# Fitting a nanobody to a fungal PPPDE domain

The starting design is a 115-residue nanobody that cannot be placed with confidence on its target, a PPPDE domain-containing protein from Aspergillaceae. Every structure here is modelled, and every verdict on binding is a prediction drawn from that model, not a measurement.

Target: MSIKVSILVFKGDPLDYTKYRHTALFFEFPNGSTCTMHVEGAAGFFEFKTIDNYNPERSRSLTNKLIVAVLQDHISEEAIRGVVSRTPVKNTRQDMDWNCQNWVGDALARMVNSGHLNAAQKASAIDRMTDACLDAVDE

Starting design: EVQLVESGGGLVQAGESLRLSCAASGSSLSKYPMGWYRQPPGKQREGVAAIWSIGNNEYAESVKGRFAISKANAKNTVYLQMNSLRPEDTAVYYCKVMSNLEDYWGQGTQVTVSS

Backbone model:
């Protein structure tokens, strides 16, 4: 039973700037359930959140669903939640440029270090996420 | 759950100023980026201003230099100061919590600018 990992990219609303396009990790489990994991908030005030069974196809701002990988069969939902949920949330005064896109990159790096992904899968996903965010129209 | 209430709209003459308020209840606005939209008569809703953190504000080109967004965290309120108003600024104005997976909108406040 294999977990599928994707990056969700959302255009900004009311203003659509590259830096402020929102991103989230989207996990599809073999039993048909899903989990969306992201940081939400503003600079210095981000919080990690999960949403079970979020339907991204109902979003008016979703612009991309970027497949990262289909994970190896032995990797469990519990292992994924444990690795991703512990990804640091950076809210210091020095972190004012850090955002949800950086959190996704950091979470993917942790998944590589845990053996869930390889470095090439992470690099490809980040490149595609970056390109999707560069499509912002108000910058 | 956040509830938003806009106020401060009205009828004004071109060149005058208005200040819109967006008061929140149910959660603190200090955690969230906030924005203002407007919907002109017969047109699609458009973005006007966003505040990502105190001191980090963005504006639609059509209002840049005339409008100012601010946030008073102690009052749990976001403001839109609108100066040098023009007839084309006529619209229903909405504030929004920029929660990227869920939309929290206010009810809107009408601004009408006559020539």
């Amino acid at each position: 039973m294999s977990i599928k990992v994707s990056i969700l990219v959302f255009k900004g609303d009311p203003l659509d700037y590259t830096k402020y396009r929102h991103t989230a990790l989207f996990f599809e489990f073999p039993n048909g359930s899903t989990c969306t994991m992201h940081v939400e908030g503003a600079a210095g005030f981000f919080e990690f959140k999960t949403i079970d069974n979020y339907n991204p196809e109902r979003s008016r701002s979703l612009t991309n669903k970027l497949i990262v990988a289909v994970l190896q069969d032995h990797i469990s939902e519990e292992a994924i939640r444990g690795v991703v949920s512990r990804t640091p949330v950076k809210n210091t005064r020095q972190d004012m440029d850090w955002n949800c896109q950086n959190w996704v990159g950091d979470a993917l790096a942790r998944m590589v270090n845990s053996g869930h992904l390889n470095a090439a899968q992470k690099a490809s996903a980040i490149d595609r996420m970056t390109d999707a965010c560069l499509d912002a129209v108000d910058e | 759950e956040v509830q938003l209430v806009e106020s401060g709209g009205g009828l004004v003459q071109a060149g005058e100023s208005l200040r819109l308020s967006c008061a929140a209840s149910g959660s603190s606005l200090s955690k969230y980026p906030m924005g203002w939209y407007r919907q002109p008569p017969g047109k699609q809703r458009e973005g006007v201003a966003a505040i990502w953190s105190i001191g980090n504000n963005e504006y639609a080109e059509s209002v840049k230099g005339r409008f100012a967004i601010s946030k008073a965290n102690a009052k749990n309120t976001v403001y839109l100061q609108m100066n040098s108003l023009r007839p084309e600024d006529t619209a229903v104005y909405y504030c929004k919590v920029m929660s990227n997976l869920e939309d929290y909108w206010g009810q809107g406040t009408q601004v009408t600018v006559s020539s």

Numbering runs sequentially along each chain, not by an antibody scheme. Substitutions are always in the binder, and each variant is built from and compared with the incumbent, the best design so far.

## CDR2 and its surroundings

What happens with Trp52 to Tyr and Tyr59 to Gly, two CDR2 positions with no reliable contacts yet?

Prediction: The modelled interface improves greatly, and this variant becomes the incumbent. Tyr52 rests against target Tyr20, while Gly59 grazes target Leu15. Shedding bulk may let the loop settle, but neither substitution can be credited alone.

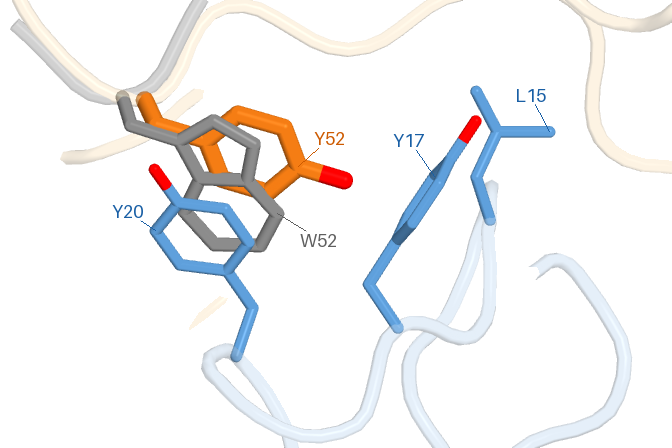
Trp52 to Tyr, with the old side chain gray, the new one orange, and target Leu15, Tyr17 and Tyr20 blue. The close-ups each come from a single predicted structure, whose polar contacts are dashed; only those that persist from model to model count as bonds in the text.

Tyr52 lies against target Tyr20, and Asp103 in CDR3 just reaches target Arg60. What follows from Tyr52 to Lys with Asp103 to Ser?

Prediction: The variant comes out far behind, with no dependable placement. Losing an aromatic partner for target Tyr20 could explain this, though Ser103 may contribute.

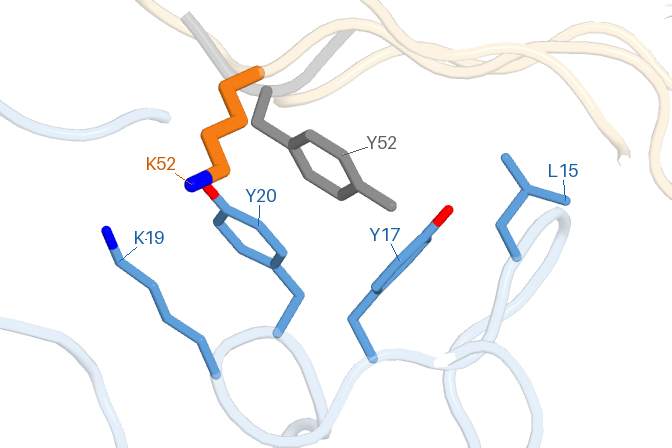
Tyr52 to Lys, overlaid on the earlier pose, with target Leu15, Tyr17, Lys19 and Tyr20.

Glu58 leans on target Tyr17. How does Glu58 to Ile fare?

Prediction: Predicted binding is sharply reduced. Ile58 contacts target Leu15 and Tyr17, but binder Tyr37 loses its hydrogen bond to the backbone of target Asp13, and binder Asp103 comes close to that same acidic residue. These changes elsewhere may outweigh the added hydrophobic contact.

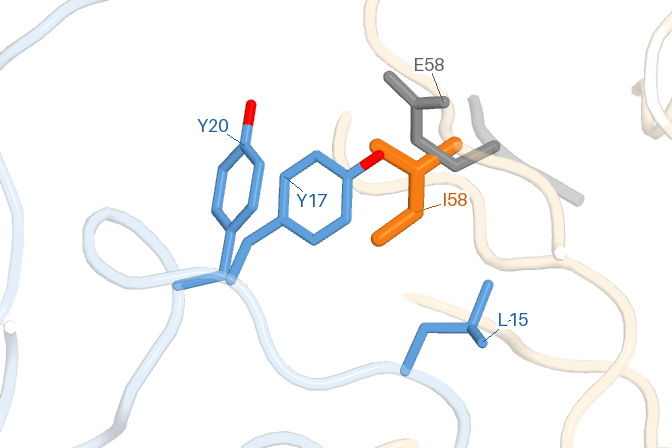
Glu58 to Ile beside target Leu15, Tyr17 and Tyr20.

What about Tyr52 to Leu with Gly59 to Val, where the old residues meet target Tyr20 and brush target Leu15, respectively?

Prediction: The pair is predicted to impair binding severely, and the binder's position becomes uncertain. Leucine may be a poor stand-in for a flat ring, or valine may crowd position 59; the two effects cannot be separated.

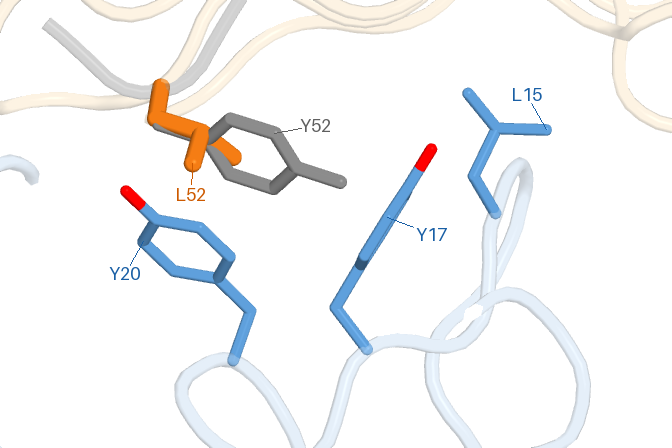
Tyr52 to Leu, overlaid on the earlier pose, with target Leu15, Tyr17 and Tyr20.

## CDR3 and the target's strands

Ser99 skims target Glu40, while Leu101 nestles among target Phe10, His38, Ile51 and Tyr54. What do Ser99 to Asn and Leu101 to Tyr do together?

Prediction: The modelled interface deteriorates badly. Asn99 still only skims target Glu40. Tyr101 hydrogen-bonds to target His38 but loses Phe10. A large ring with a polar tip may fit this mostly hydrophobic patch poorly, although Asn99 could share the blame.

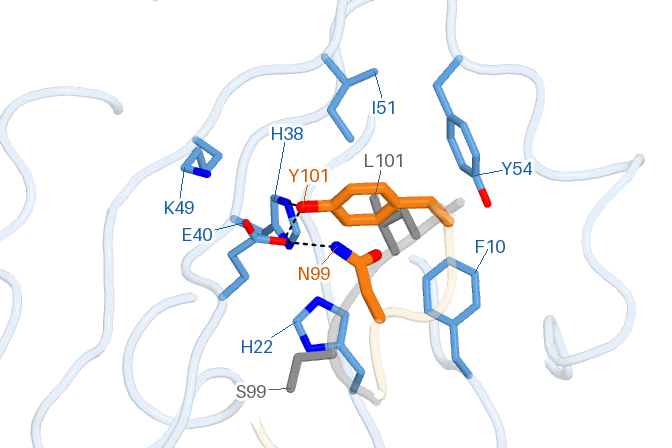
Leu101 to Tyr and Ser99 to Asn, with target Phe10, His22, His38, Glu40, Lys49, Ile51 and Tyr54.

And Leu101 to Val alone, in the same patch?

Prediction: The predicted effect is negative. Valine keeps target His38, Ile51 and Tyr54 but, like tyrosine, misses Phe10. Leucine's length and shape seem to matter, beyond its being hydrophobic.

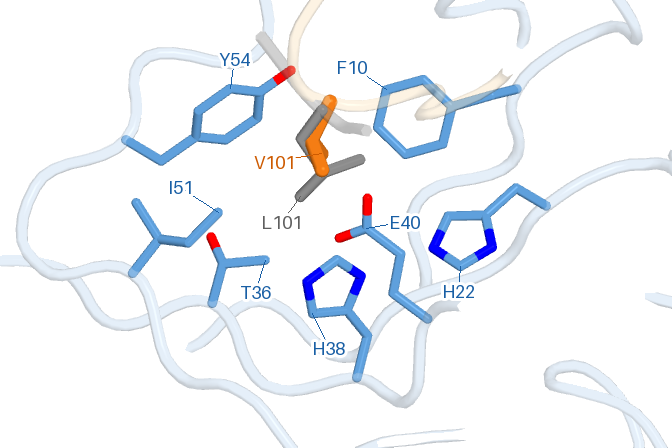
Leu101 to Val among target residues including Phe10, His38, Ile51 and Tyr54.

## CDR1 and the target's loops

Gly35 makes only glancing contact with target Pro14. What comes of Gly35 to Phe?

Prediction: Predicted binding is greatly reduced, and no reliable arrangement of the complex emerges. There is probably too little room to add a ring without disturbing its neighbors.

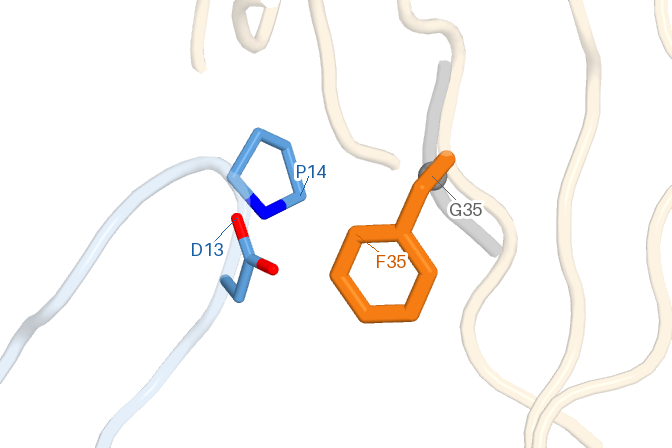
Gly35 to Phe near target Asp13 and Pro14.

Ser30 lightly touches target Ala42 and Phe45. Where does Ser30 to Glu leave the design?

Prediction: It comes out ahead and becomes the incumbent. Glu30 lies against target Phe45 with no salt bridge appearing, so the benefit may come from its longer side chain more than its charge.

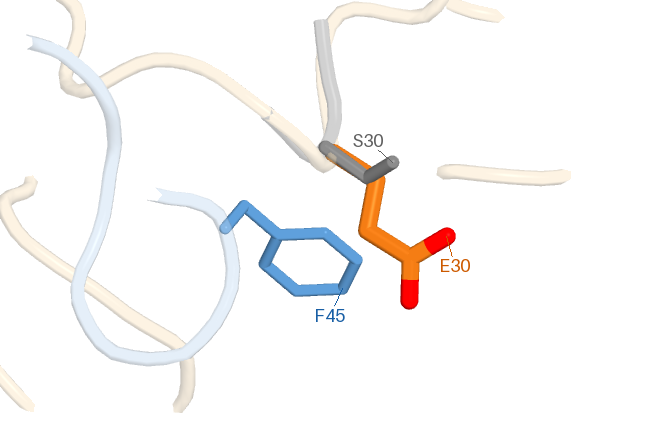
Ser30 to Glu beside target Phe45.

## Across CDR1 and CDR2

With Glu30 in place, Glu58 still rests on target Tyr17. How does Glu58 to Ile do in this background?

Prediction: It is again predicted to impair binding, even though Ile58 now touches target Leu15, Tyr17 and Tyr20. These contacts do not explain the loss; perhaps the position favors a polar or charged group.

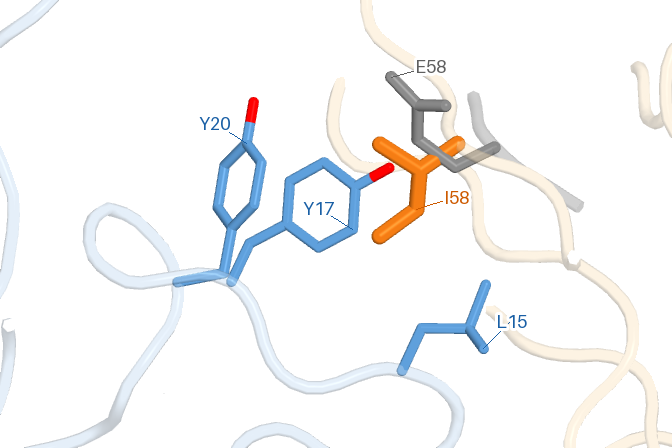
Glu58 to Ile with target Leu15, Tyr17 and Tyr20.

Lys31 forms a salt bridge with target Glu47, lies along target Phe45 and shares a backbone hydrogen bond with target Ala42. Gly35 grazes target Pro14. What of Lys31 to Gln with Gly35 to Phe?

Prediction: The predicted effect is strongly negative. Gln31 loses only the salt bridge. Phe35 meets target Pro14, while binder Ala50 and Met98 lose contact with it. Binder Tyr32 gains hydrogen bonds to target Glu40 and Lys49, but lost charge pairing, crowding or both apparently cost more.

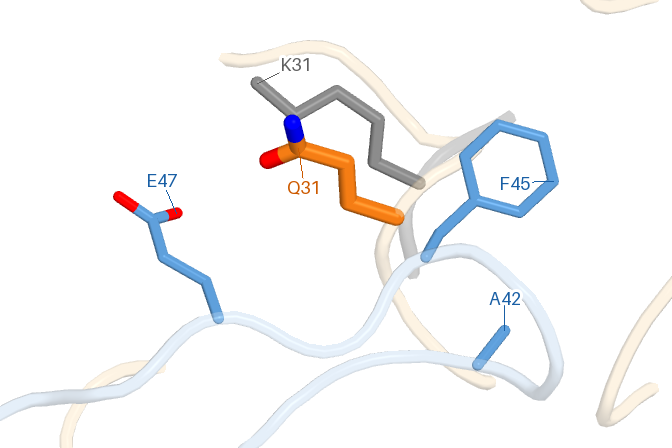
Lys31 to Gln with target Ala42, Phe45 and Glu47.

Asn56 only just reaches target Tyr20. What does Asn56 to Asp bring?

Prediction: Predicted binding is essentially unchanged, so the incumbent keeps Asn56. Asp56 sits against target Tyr20 and hydrogen-bonds to it. The cost of drawing a charged group out of water may cancel that gain.

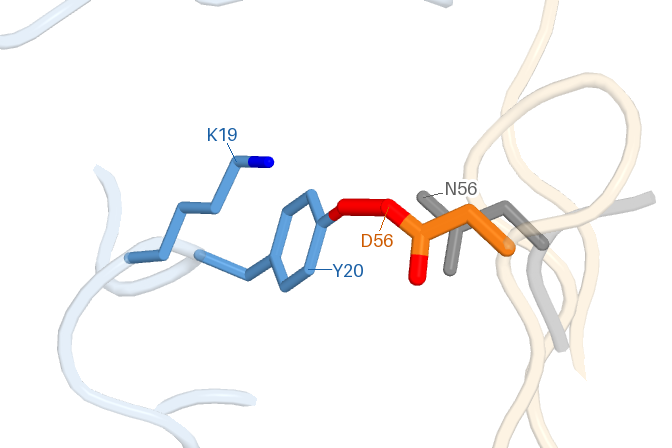
Asn56 to Asp near target Lys19 and Tyr20.

## Around the target's Asp13 loop

Met98 in CDR3 rests on target Pro14. How does the interface respond to Met98 to Arg?

Prediction: The substitution is predicted to improve binding greatly and is carried forward. Arg98 forms a salt bridge with target Asp13 and a hydrogen bond to target Ser61. Binder Asn100 gains hydrogen bonds to target His38 and Glu40 and contact with Lys49, though binder Tyr37 loses its bond to the Asp13 backbone. Charge pairing plausibly anchors the whole loop.

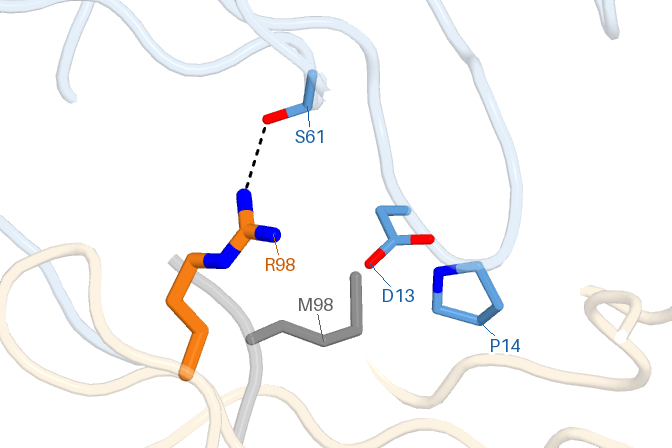
Met98 to Arg with target Asp13, Pro14 and Ser61.

Gly59 brushes target Leu15 and Tyr17. What should we expect from Gly59 to Pro?

Prediction: The variant comes out behind. Pro59 keeps the same faint contacts, and binder Tyr52 even gains hydrogen bonds to the backbones of target Leu15 and Ala43. The contacts leave the result unexplained, though proline's rigid ring may strain the binder's backbone.

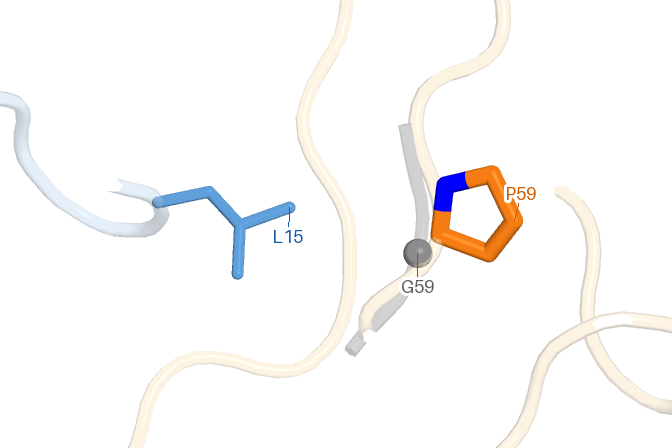
Gly59 to Pro beside target Leu15.

Arg98 pairs with target Asp13 and bonds to target Ser61. What is the effect of Arg98 to Glu?

Prediction: The modelled interface deteriorates sharply. Glu98 touches target Asp13 and Pro14 but makes neither of arginine's bonds. Binder Asn100 loses its bonds to target His38 and Glu40, and binder Ala50 leaves target Pro14. Repulsion between the two acids is a likely cause.

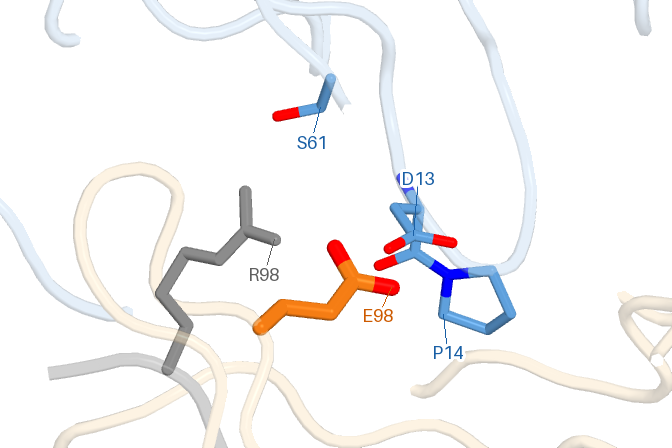
Arg98 to Glu with target Asp13, Pro14 and Ser61.

## CDR1 beside the target's Phe45

Lys31 still engages target Ala42, Phe45 and Glu47. How does Lys31 to Gly turn out?

Prediction: This variant falls far behind. The backbone bond to target Ala42 survives, but the Phe45 contact and Glu47 salt bridge vanish. Lysine likely serves twice, with its hydrocarbon stem on the ring and its charged tip at the acid.

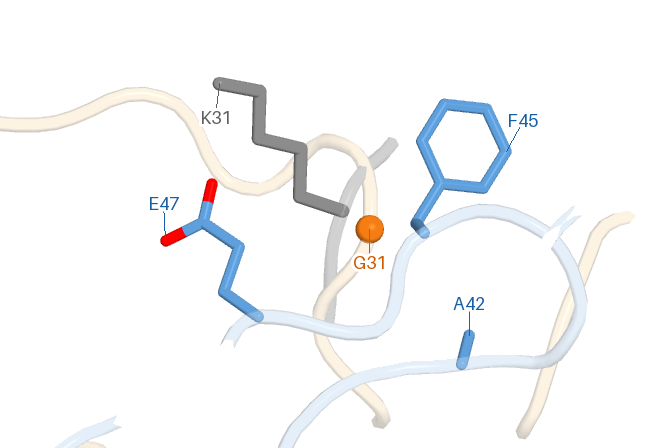
Lys31 to Gly with target Ala42, Phe45 and Glu47.

## The whole interface

The best design combines Ser30 to Glu, Trp52 to Tyr, Tyr59 to Gly and Met98 to Arg. It comes out far ahead of the start in the prediction, with a confidently modelled interface.

Final design: EVQLVESGGGLVQAGESLRLSCAASGSSLEKYPMGWYRQPPGKQREGVAAIYSIGNNEGAESVKGRFAISKANAKNTVYLQMNSLRPEDTAVYYCKVRSNLEDYWGQGTQVTVSS

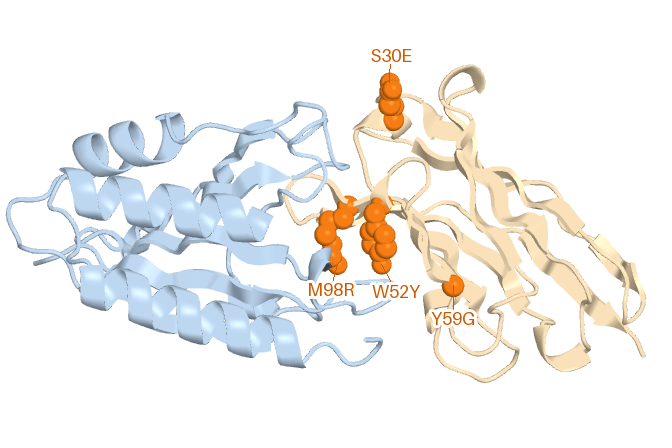
The final complex, with the target pale blue, the binder pale orange and side chains that differ from the start as orange spheres.

What, then, does this target want? The predictions favor long, positive side chains facing its acids: Lys31 at target Glu47, and Arg98 at target Asp13, which binder Lys96 and Tyr37 also engage. They favor leucine at 101, reaching target Phe10, with polar Asn100 bonding to the strands alongside. Against the target's other aromatic rings, they favor Glu30 at Phe45 and Glu58 at Tyr17, where it makes a hydrogen bond in the final model. Aromatic Tyr52 at target Tyr20 and small Gly59 are favored as a pair.

The predictions argue against an acid at 98, a missing side chain at 31, a bulky ring at 35, isoleucine at 58, proline at 59 and a shorter side chain at 101. They also caution against chasing a single new hydrogen bond or hydrophobic contact, particularly when established contacts are given up for it.